A tryptophan on a target helix, flanked by a tyrosine and close to an aspartate, offers a binder a broad aromatic surface with hydrogen-bonding partners nearby. It belongs to a bacteriocin immunity protein from Pseudomonadota, and the binder is a nanobody, numbered sequentially along its chain.

Target sequence: MTRDELVALVARICNGEDTEDHALLRQAQDATPNGEISDLIYWSKRPMTPEEIVDEALKRGEEWRRIQL

Starting nanobody: QVQLQESGGGLVQAGGSLRLSCAASERDSIFLGMGWFRQGPGKEREFAAAISESGRSTYYADSVKGRFTISRDNDKNTVYLQMNSLKPDDTAVYYCAAGKNPSRPRELREEEVDYWGQGTQVTVSS

In silico complex, binder last:
């Protein structure tokens, strides 16, 4: 999944298009391992654009892989 | 048919600690938030603490911030509330709560709760 496709997916989630069992969110989580994307969408202390959400999730996933705890 | 079961309530002296647990009867990945509400004698039920699906985002009512810590284990079936520095004003029935679709990202509002536990009594004596 490209970054642009992932941004579009997150935008759909933010627009309330997800299912009751969170099918779109699970796709976004699968695309951003260890990125904490559900927290970024639903628990962020400030509003974030879909682009900011995706870029932060990718950054967190990359940082996790470098640390390897 | 999700059931939430609280445990760990009881009687404790002021300044003491208790740890509440809430176990969900099934593994259920549809909850985006779980948390605790409490209802003191003669008061309305109020929010106390909430935790995200990942366990990494937490939110606390001002009245408990710094004294209570919410956590969950890796399997996401059990949520804990560590209550330290307890005061008589913390006396309440504590309810576990779970919500599928939070409308406010940083909190679990009472109207967003889909499942409630039966409640566990916490009594703090002076």
């Amino acid at each position: 999944m490209t970054r642009d496709e992932l941004v579009a997916l997150v935008a759909r989630i933010c627009n309330g298009e997800d299912t009751e069992d969170h099918a779109l969110l699970r796709q976004a989580q699968d695309a951003t391992p260890n990125g904490e994307i559900s927290d970024l969408i639903y628990w962020s202390k400030r509003p974030m654009t879909p682009e900011e959400i995706v870029d932060e999730a990718l950054k967190r996933g990359e940082e996790w892989r470098r640390i390897q705890l | 048919q999700v059931q939430l079961q609280e445990s760990g309530g009881g009687l404790v002296q002021a300044g003491g600690s208790l740890r509440l647990s809430c176990a969900a009867s099934e593994r259920d990945s549809i909850f985006l938030g779980m948390g605790w509400f409490r209802q003191g004698p003669g008061k309305e039920r109020e929010f106390a603490a909430a935790i995200s699906e990942s366990g990494r985002s937490t939110y606390y009512a001002d009245s408990v911030k710094g004294r209570f810590t919410i956590s969950r284990d890796n399997d996401k079936n059990t949520v804990y509330l560590q209550m330290n520095s307890l005061k008589p004003d913390d006396t309440a029935v504590y309810y576990c709560a779970a919500g599928k679709n939070p409308s406010r990202p940083r909190e679990l509002r009472e109207e967003e709760v889909d499942y409630w536990g039966q409640g566990t009594q916490v009594t703090v004596s002076s």

Structures and binding changes alike come from a model's prediction for each variant, not from measurement. Each round modifies the reference, meaning the best design so far.

Round 1 makes the replacement p.Ser29Tyr in CDR1, where the serine only grazes target Arg26. Predicted binding stays about where it was. The model cannot place this variant reliably, so the tyrosine's contacts are unknown.

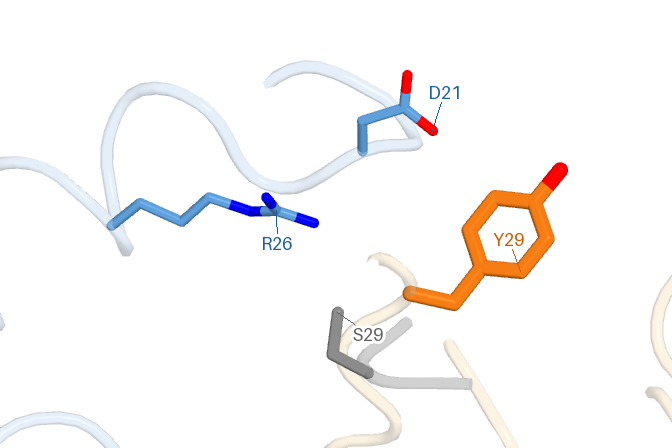
The p.Ser29Tyr replacement near target Asp21 and Arg26, with the old side chain gray, the new one orange and target residues blue. These views use one predicted model apiece and draw its polar contacts as dashes; the text counts only contacts that most of the models share.

Round 2 pairs p.Ser29Lys with p.Arg56Tyr in CDR2, whose arginine lies against target Glu36 and forms a salt bridge with it. The pair hardly moves predicted binding. The pose is again uncertain, but the result suggests that the salt bridge is dispensable here.

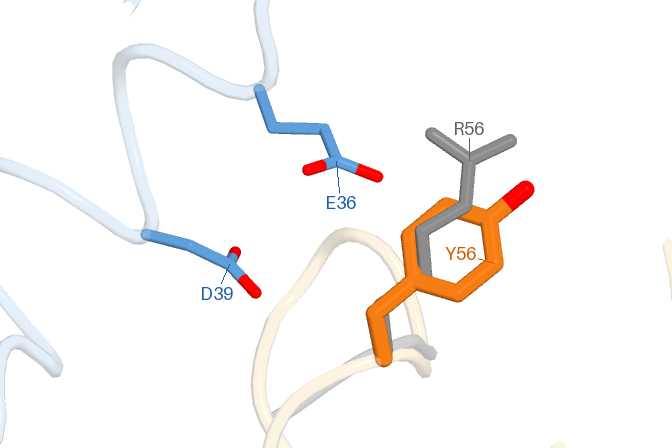
The p.Arg56Tyr replacement near target Glu36 and Asp39.

Round 3 tries p.Ser52Val. This CDR2 serine hydrogen-bonds to target Asp39 and rests on Trp43, the target's tryptophan. By the model's reckoning, the variant is a weaker binder than the reference. No dependable pose emerges, but valine has no hydroxyl to offer a carboxylate, which may explain the loss.

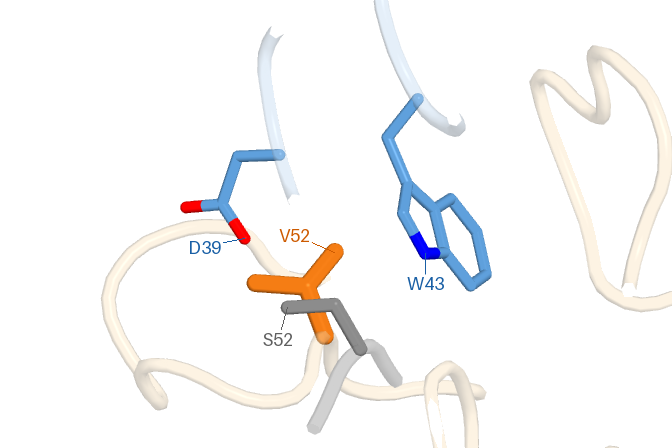
The p.Ser52Val replacement near target Asp39 and Trp43.

Round 4 combines p.Ser29Ala and p.Arg56His, at the positions facing target Arg26 and Glu36. In silico, affinity is about on par with the reference. Ala29 makes no lasting contact, His56 hydrogen-bonds to target Glu36, and binder Asn101 picks up target His22. Both edited positions appear tolerant.

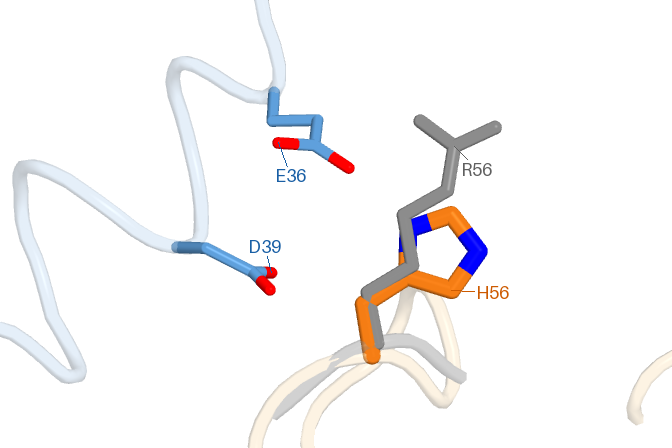
The p.Arg56His replacement near target Glu36 and Asp39.

Round 5 introduces p.Leu32Tyr and p.Ala50Tyr. In CDR1, Leu32 nestles against target His22, Leu25 and Tyr42 and makes a backbone hydrogen bond to target Trp43, which Ala50 in CDR2 also touches. The modelled association is disfavored relative to the reference. The pose is unresolved; either ring might be too bulky for its space.

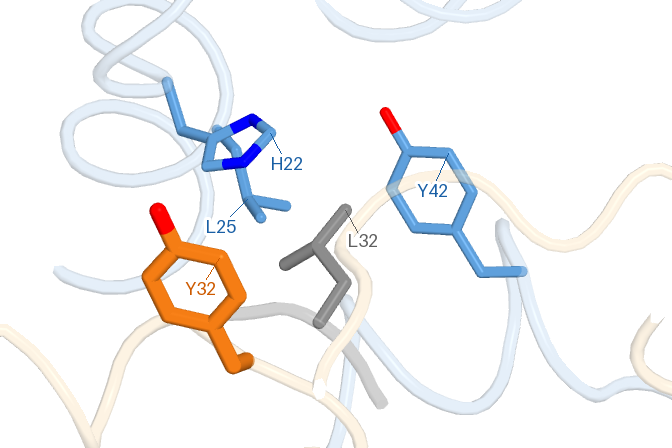
The p.Leu32Tyr replacement, laid onto the earlier design's pose, near target His22, Leu25 and Tyr42.

Round 6 brings p.Ser54Tyr and p.Lys100Asn. Ser54 in CDR2 hydrogen-bonds to target Asp39, and Lys100 in CDR3 has a backbone hydrogen bond to target His22. With both installed, the binder is predicted to be superior, and it becomes the reference. Tyr54 hydrogen-bonds to target Gln29, lies across Glu36 and Asp39, and makes a backbone hydrogen bond to the latter. Asn100 keeps the bond to target His22. The tyrosine's wider reach plausibly offsets losses elsewhere, including binder Glu53's salt bridge to target Arg26, though either replacement could contribute.

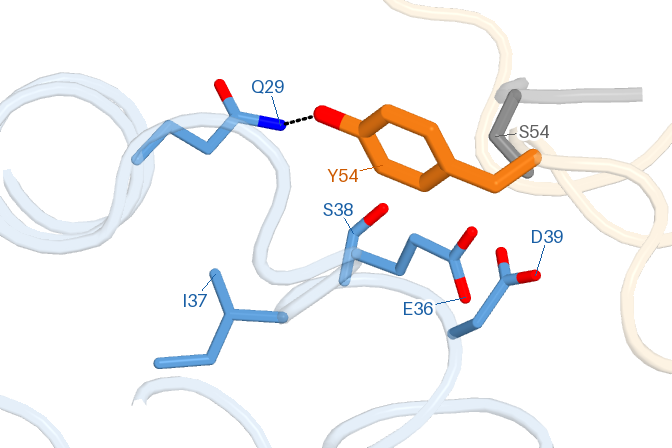
The p.Ser54Tyr replacement near target Gln29, Glu36 and Asp39.

Round 7 makes p.Ile30Phe and p.Leu32Ile in CDR1. Ile30 touches target His22, Leu25 and Arg26, while Leu32 sits against target His22 and Tyr42. Predicted binding gets better, and both are carried forward. Phe30 covers target His22 and Leu25, and Ile32 adds that leucine to its contacts while keeping the backbone bond to target Trp43. Together they may fit this largely nonpolar patch more snugly.

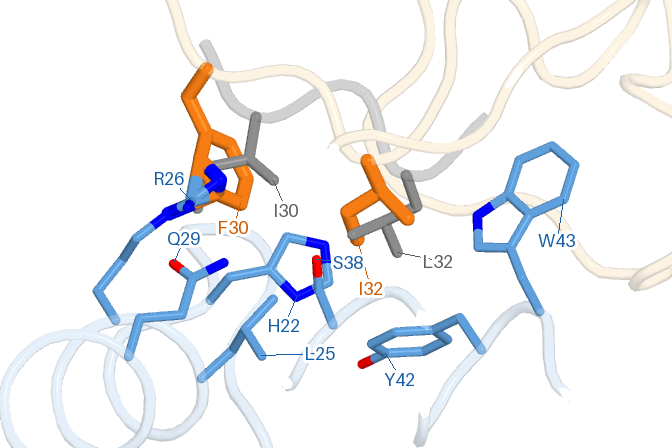
The p.Ile30Phe and p.Leu32Ile replacements near target His22, Leu25 and Tyr42.

Round 8 applies p.Tyr54Ser and p.Asn100Lys, restoring the starting residues. Tyr54 spans target Gln29, Glu36 and Asp39, and Asn100 holds target His22. The reversal badly impairs predicted binding and leaves no trustworthy pose. At least one of the two residues seems important alongside the new CDR1.

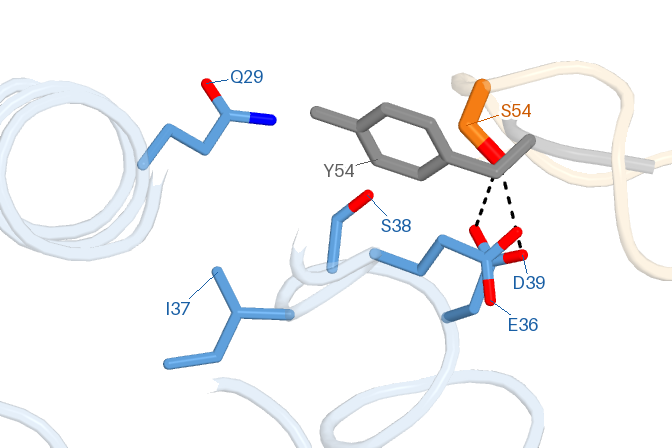
The p.Tyr54Ser replacement near target Gln29, Glu36 and Asp39.

Round 9 tests p.Ala50Met and p.Gly55Ser in CDR2, where the old residues just brush target Trp43 and Asp39, respectively. The model rates this a far weaker binder and cannot settle on a pose. Both residues grow, so crowding or loop strain is possible, but neither can be singled out.

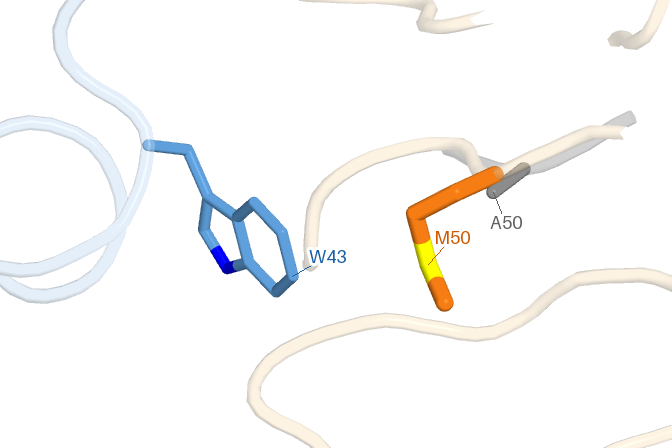
The p.Ala50Met replacement near target Trp43.

Round 10 combines p.Glu53Asp with p.Tyr54Ser. Glu53 hydrogen-bonds to target Gln29 and Ser38, with a backbone bond to Asp39; Tyr54 also engages target Gln29 and Asp39, plus Glu36. Computed affinity declines. Asp53 scarcely reaches its partners, Ser54 has only a hydrogen bond to target Asp39, and binder Arg56 loses its backbone bond to that aspartate. The shorter side chains seem unable to span this polar surface.

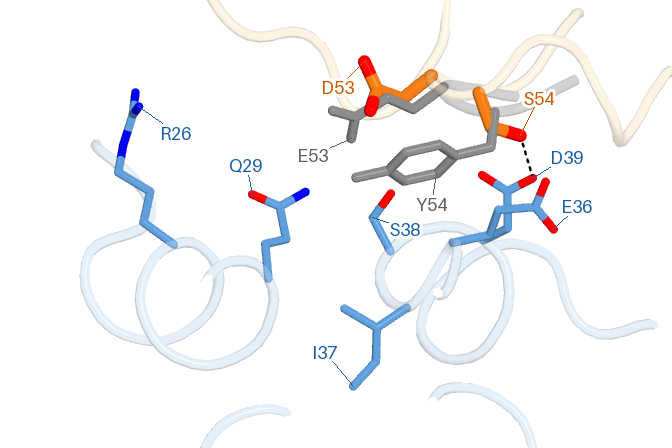
The p.Glu53Asp and p.Tyr54Ser replacements near target Gln29, Ser38 and Asp39.

Round 11 makes p.Tyr54Leu alone, at the ring bridging target Gln29, Glu36 and Asp39. The predicted association is strongly disfavored, and its geometry is uncertain. Leucine offers bulk without a hydroxyl and serine a hydroxyl without reach, so tyrosine probably suits this site by supplying both.

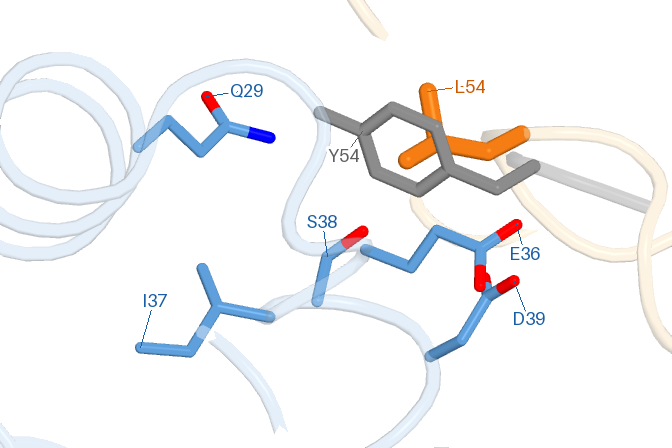
The p.Tyr54Leu replacement near target Gln29, Glu36 and Asp39.

Round 12 tries p.Ser57Tyr in CDR2. The serine touches target Trp43 and hydrogen-bonds to its backbone. With tyrosine installed, the binder is expected to be superior, and it becomes the reference. Tyr57 lies along target Asp39, Trp43, Ser44 and Lys45 and hydrogen-bonds to target Arg60. The gain likely comes from a ring covering more surface while its hydroxyl finds a distant partner.

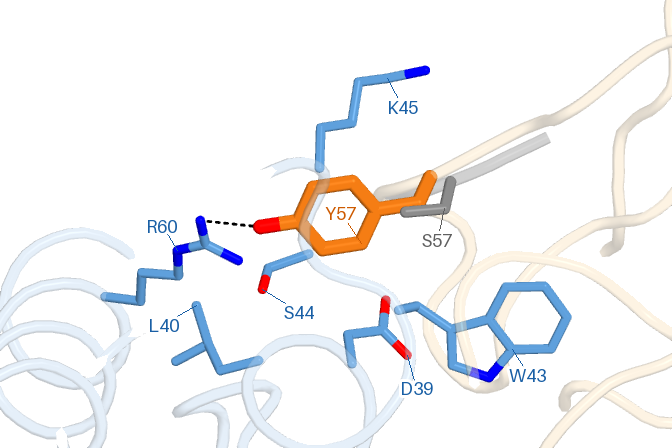
The p.Ser57Tyr replacement near target Asp39, Trp43, Lys45 and Arg60.

Round 13 makes p.Gly99Pro and p.Arg106His in CDR3. Gly99 has no stable target contact, while Arg106 hydrogen-bonds to the backbone of target Ser44. Predicted binding improves, and both are kept. His106 makes no lasting contact, but binder Pro99, Pro102 and Leu108 now gather on target Trp43, while Ile32 slips off target Leu25 and Arg56 stops packing against target Glu36. Proline may stiffen the loop in a useful shape, although the two replacements are not separated.

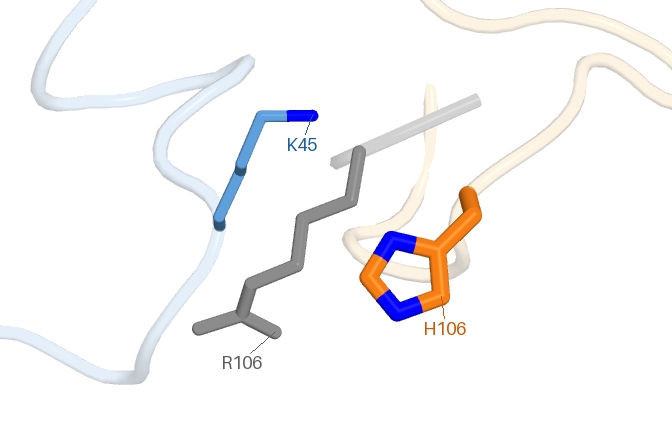
The p.Arg106His replacement near target Lys45, with the old binder laid onto the new pose.

Round 14 tests p.Gly55Leu alone, at the glycine skimming target Asp39. It sharply impairs predicted binding, and no reliable pose results. Glycine can adopt backbone angles that other residues resist, so this turn may need it, which would also fit the earlier variant containing Ser55.

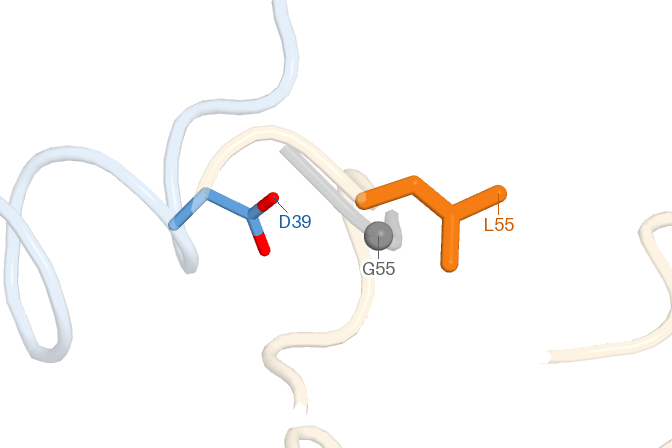
The p.Gly55Leu replacement, laid onto the earlier design's pose, near target Asp39.

Round 15 pairs p.Ile32Leu with p.Leu108Lys. Ile32 contacts target His22, Tyr42 and Trp43, and Leu108 leans on that tryptophan. By the model's reckoning, the variant is a much weaker binder. Leu32 keeps the isoleucine's contacts, whereas Lys108 leaves the target. Binder Phe30 also loses target His22 and Leu25, and Tyr57 its bond to target Arg60. Swapping nonpolar cover for a charge is a plausible cause, though Leu32 may contribute.

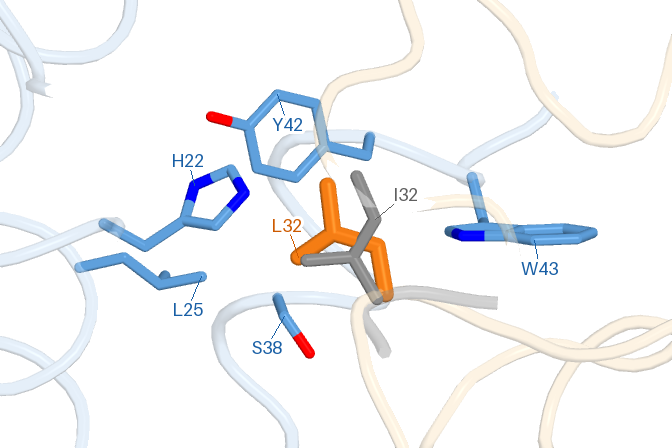
The p.Ile32Leu replacement near target His22, Leu25, Tyr42 and Trp43.

Round 16 combines p.Gly55Leu, beside target Asp39, with p.Pro102Ala, whose proline sits against target Tyr42 and Trp43. In silico, affinity falls steeply. The pose shifts, Ala102 retains only the tryptophan, Leu55 still just grazes the aspartate, and CDR1 loses some packing. Since p.Gly55Leu alone causes a large predicted drop, the proline's own importance remains unclear.

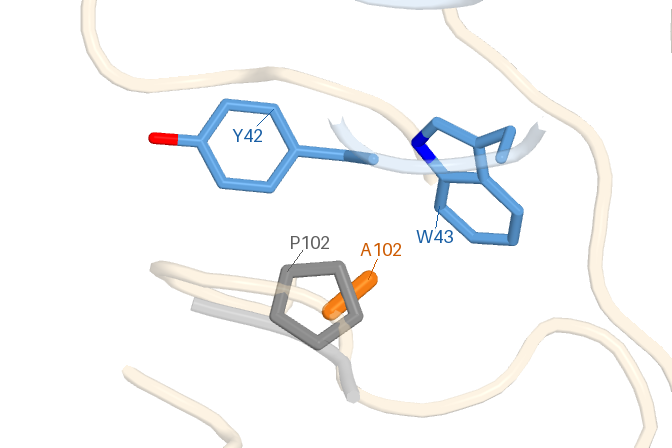
The p.Pro102Ala replacement near target Tyr42 and Trp43.

Round 17 makes p.Thr58Glu in CDR2, where the threonine has a backbone hydrogen bond to target Lys45. The modelled association is about on par with the reference, which stays unchanged. Glu58 forms no persistent contact, so neither the old bond nor the added charge appears decisive.

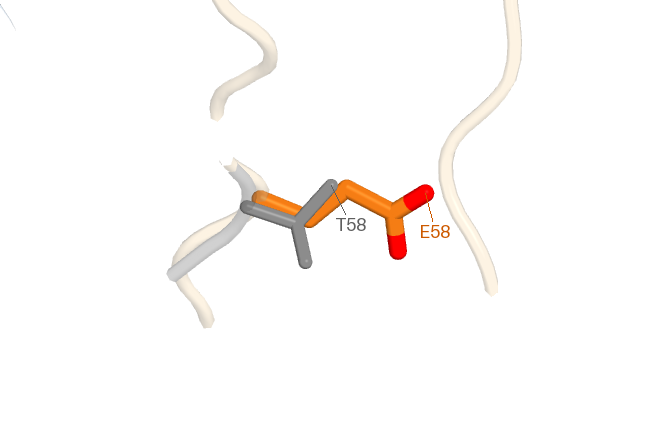
The p.Thr58Glu replacement, with no target residue close enough to be drawn.

The best design is the one from round 13, carrying p.Ile30Phe, p.Leu32Ile, p.Ser54Tyr, p.Ser57Tyr, p.Gly99Pro, p.Lys100Asn and p.Arg106His. It is predicted to bind far better than the start, with a confidently modelled interface.

Final nanobody: QVQLQESGGGLVQAGGSLRLSCAASERDSFFIGMGWFRQGPGKEREFAAAISEYGRYTYYADSVKGRFTISRDNDKNTVYLQMNSLKPDDTAVYYCAAPNNPSRPHELREEEVDYWGQGTQVTVSS

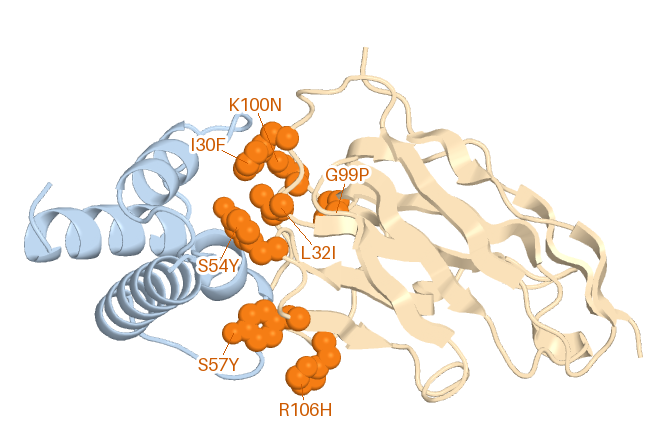
The whole final complex, with the target pale blue, the binder pale orange and side chains that differ from the start as orange spheres.

The predictions favor a binder that surrounds target Trp43 with close-fitting side chains: Ala50, Tyr57, Tyr59, Pro99, Pro102 and Leu108. Next to these, nonpolar Phe30 and Ile32 cover the target's His22, Leu25 and Tyr42 patch, and Asn100 hydrogen-bonds to the histidine. The polar surface around target Gln29, Ser38 and Asp39 suits hydrogen-bonding groups of the right length: a small hydroxyl at binder position 52, glutamate at 53 and tyrosine at 54. The tyrosines at 54 and 57 have the most direct support, each combining a broad ring with a polar tip.

The predictions argue against replacing binder Gly55, or putting valine at 52 or leucine at 54. Less certainly, because they rest on paired replacements, they discourage bulk at 50, tyrosine at 32, a shorter acid at 53 and a charge at 108. Binder positions 29, 56 and 58 tolerate the changes tried, with no predicted gain.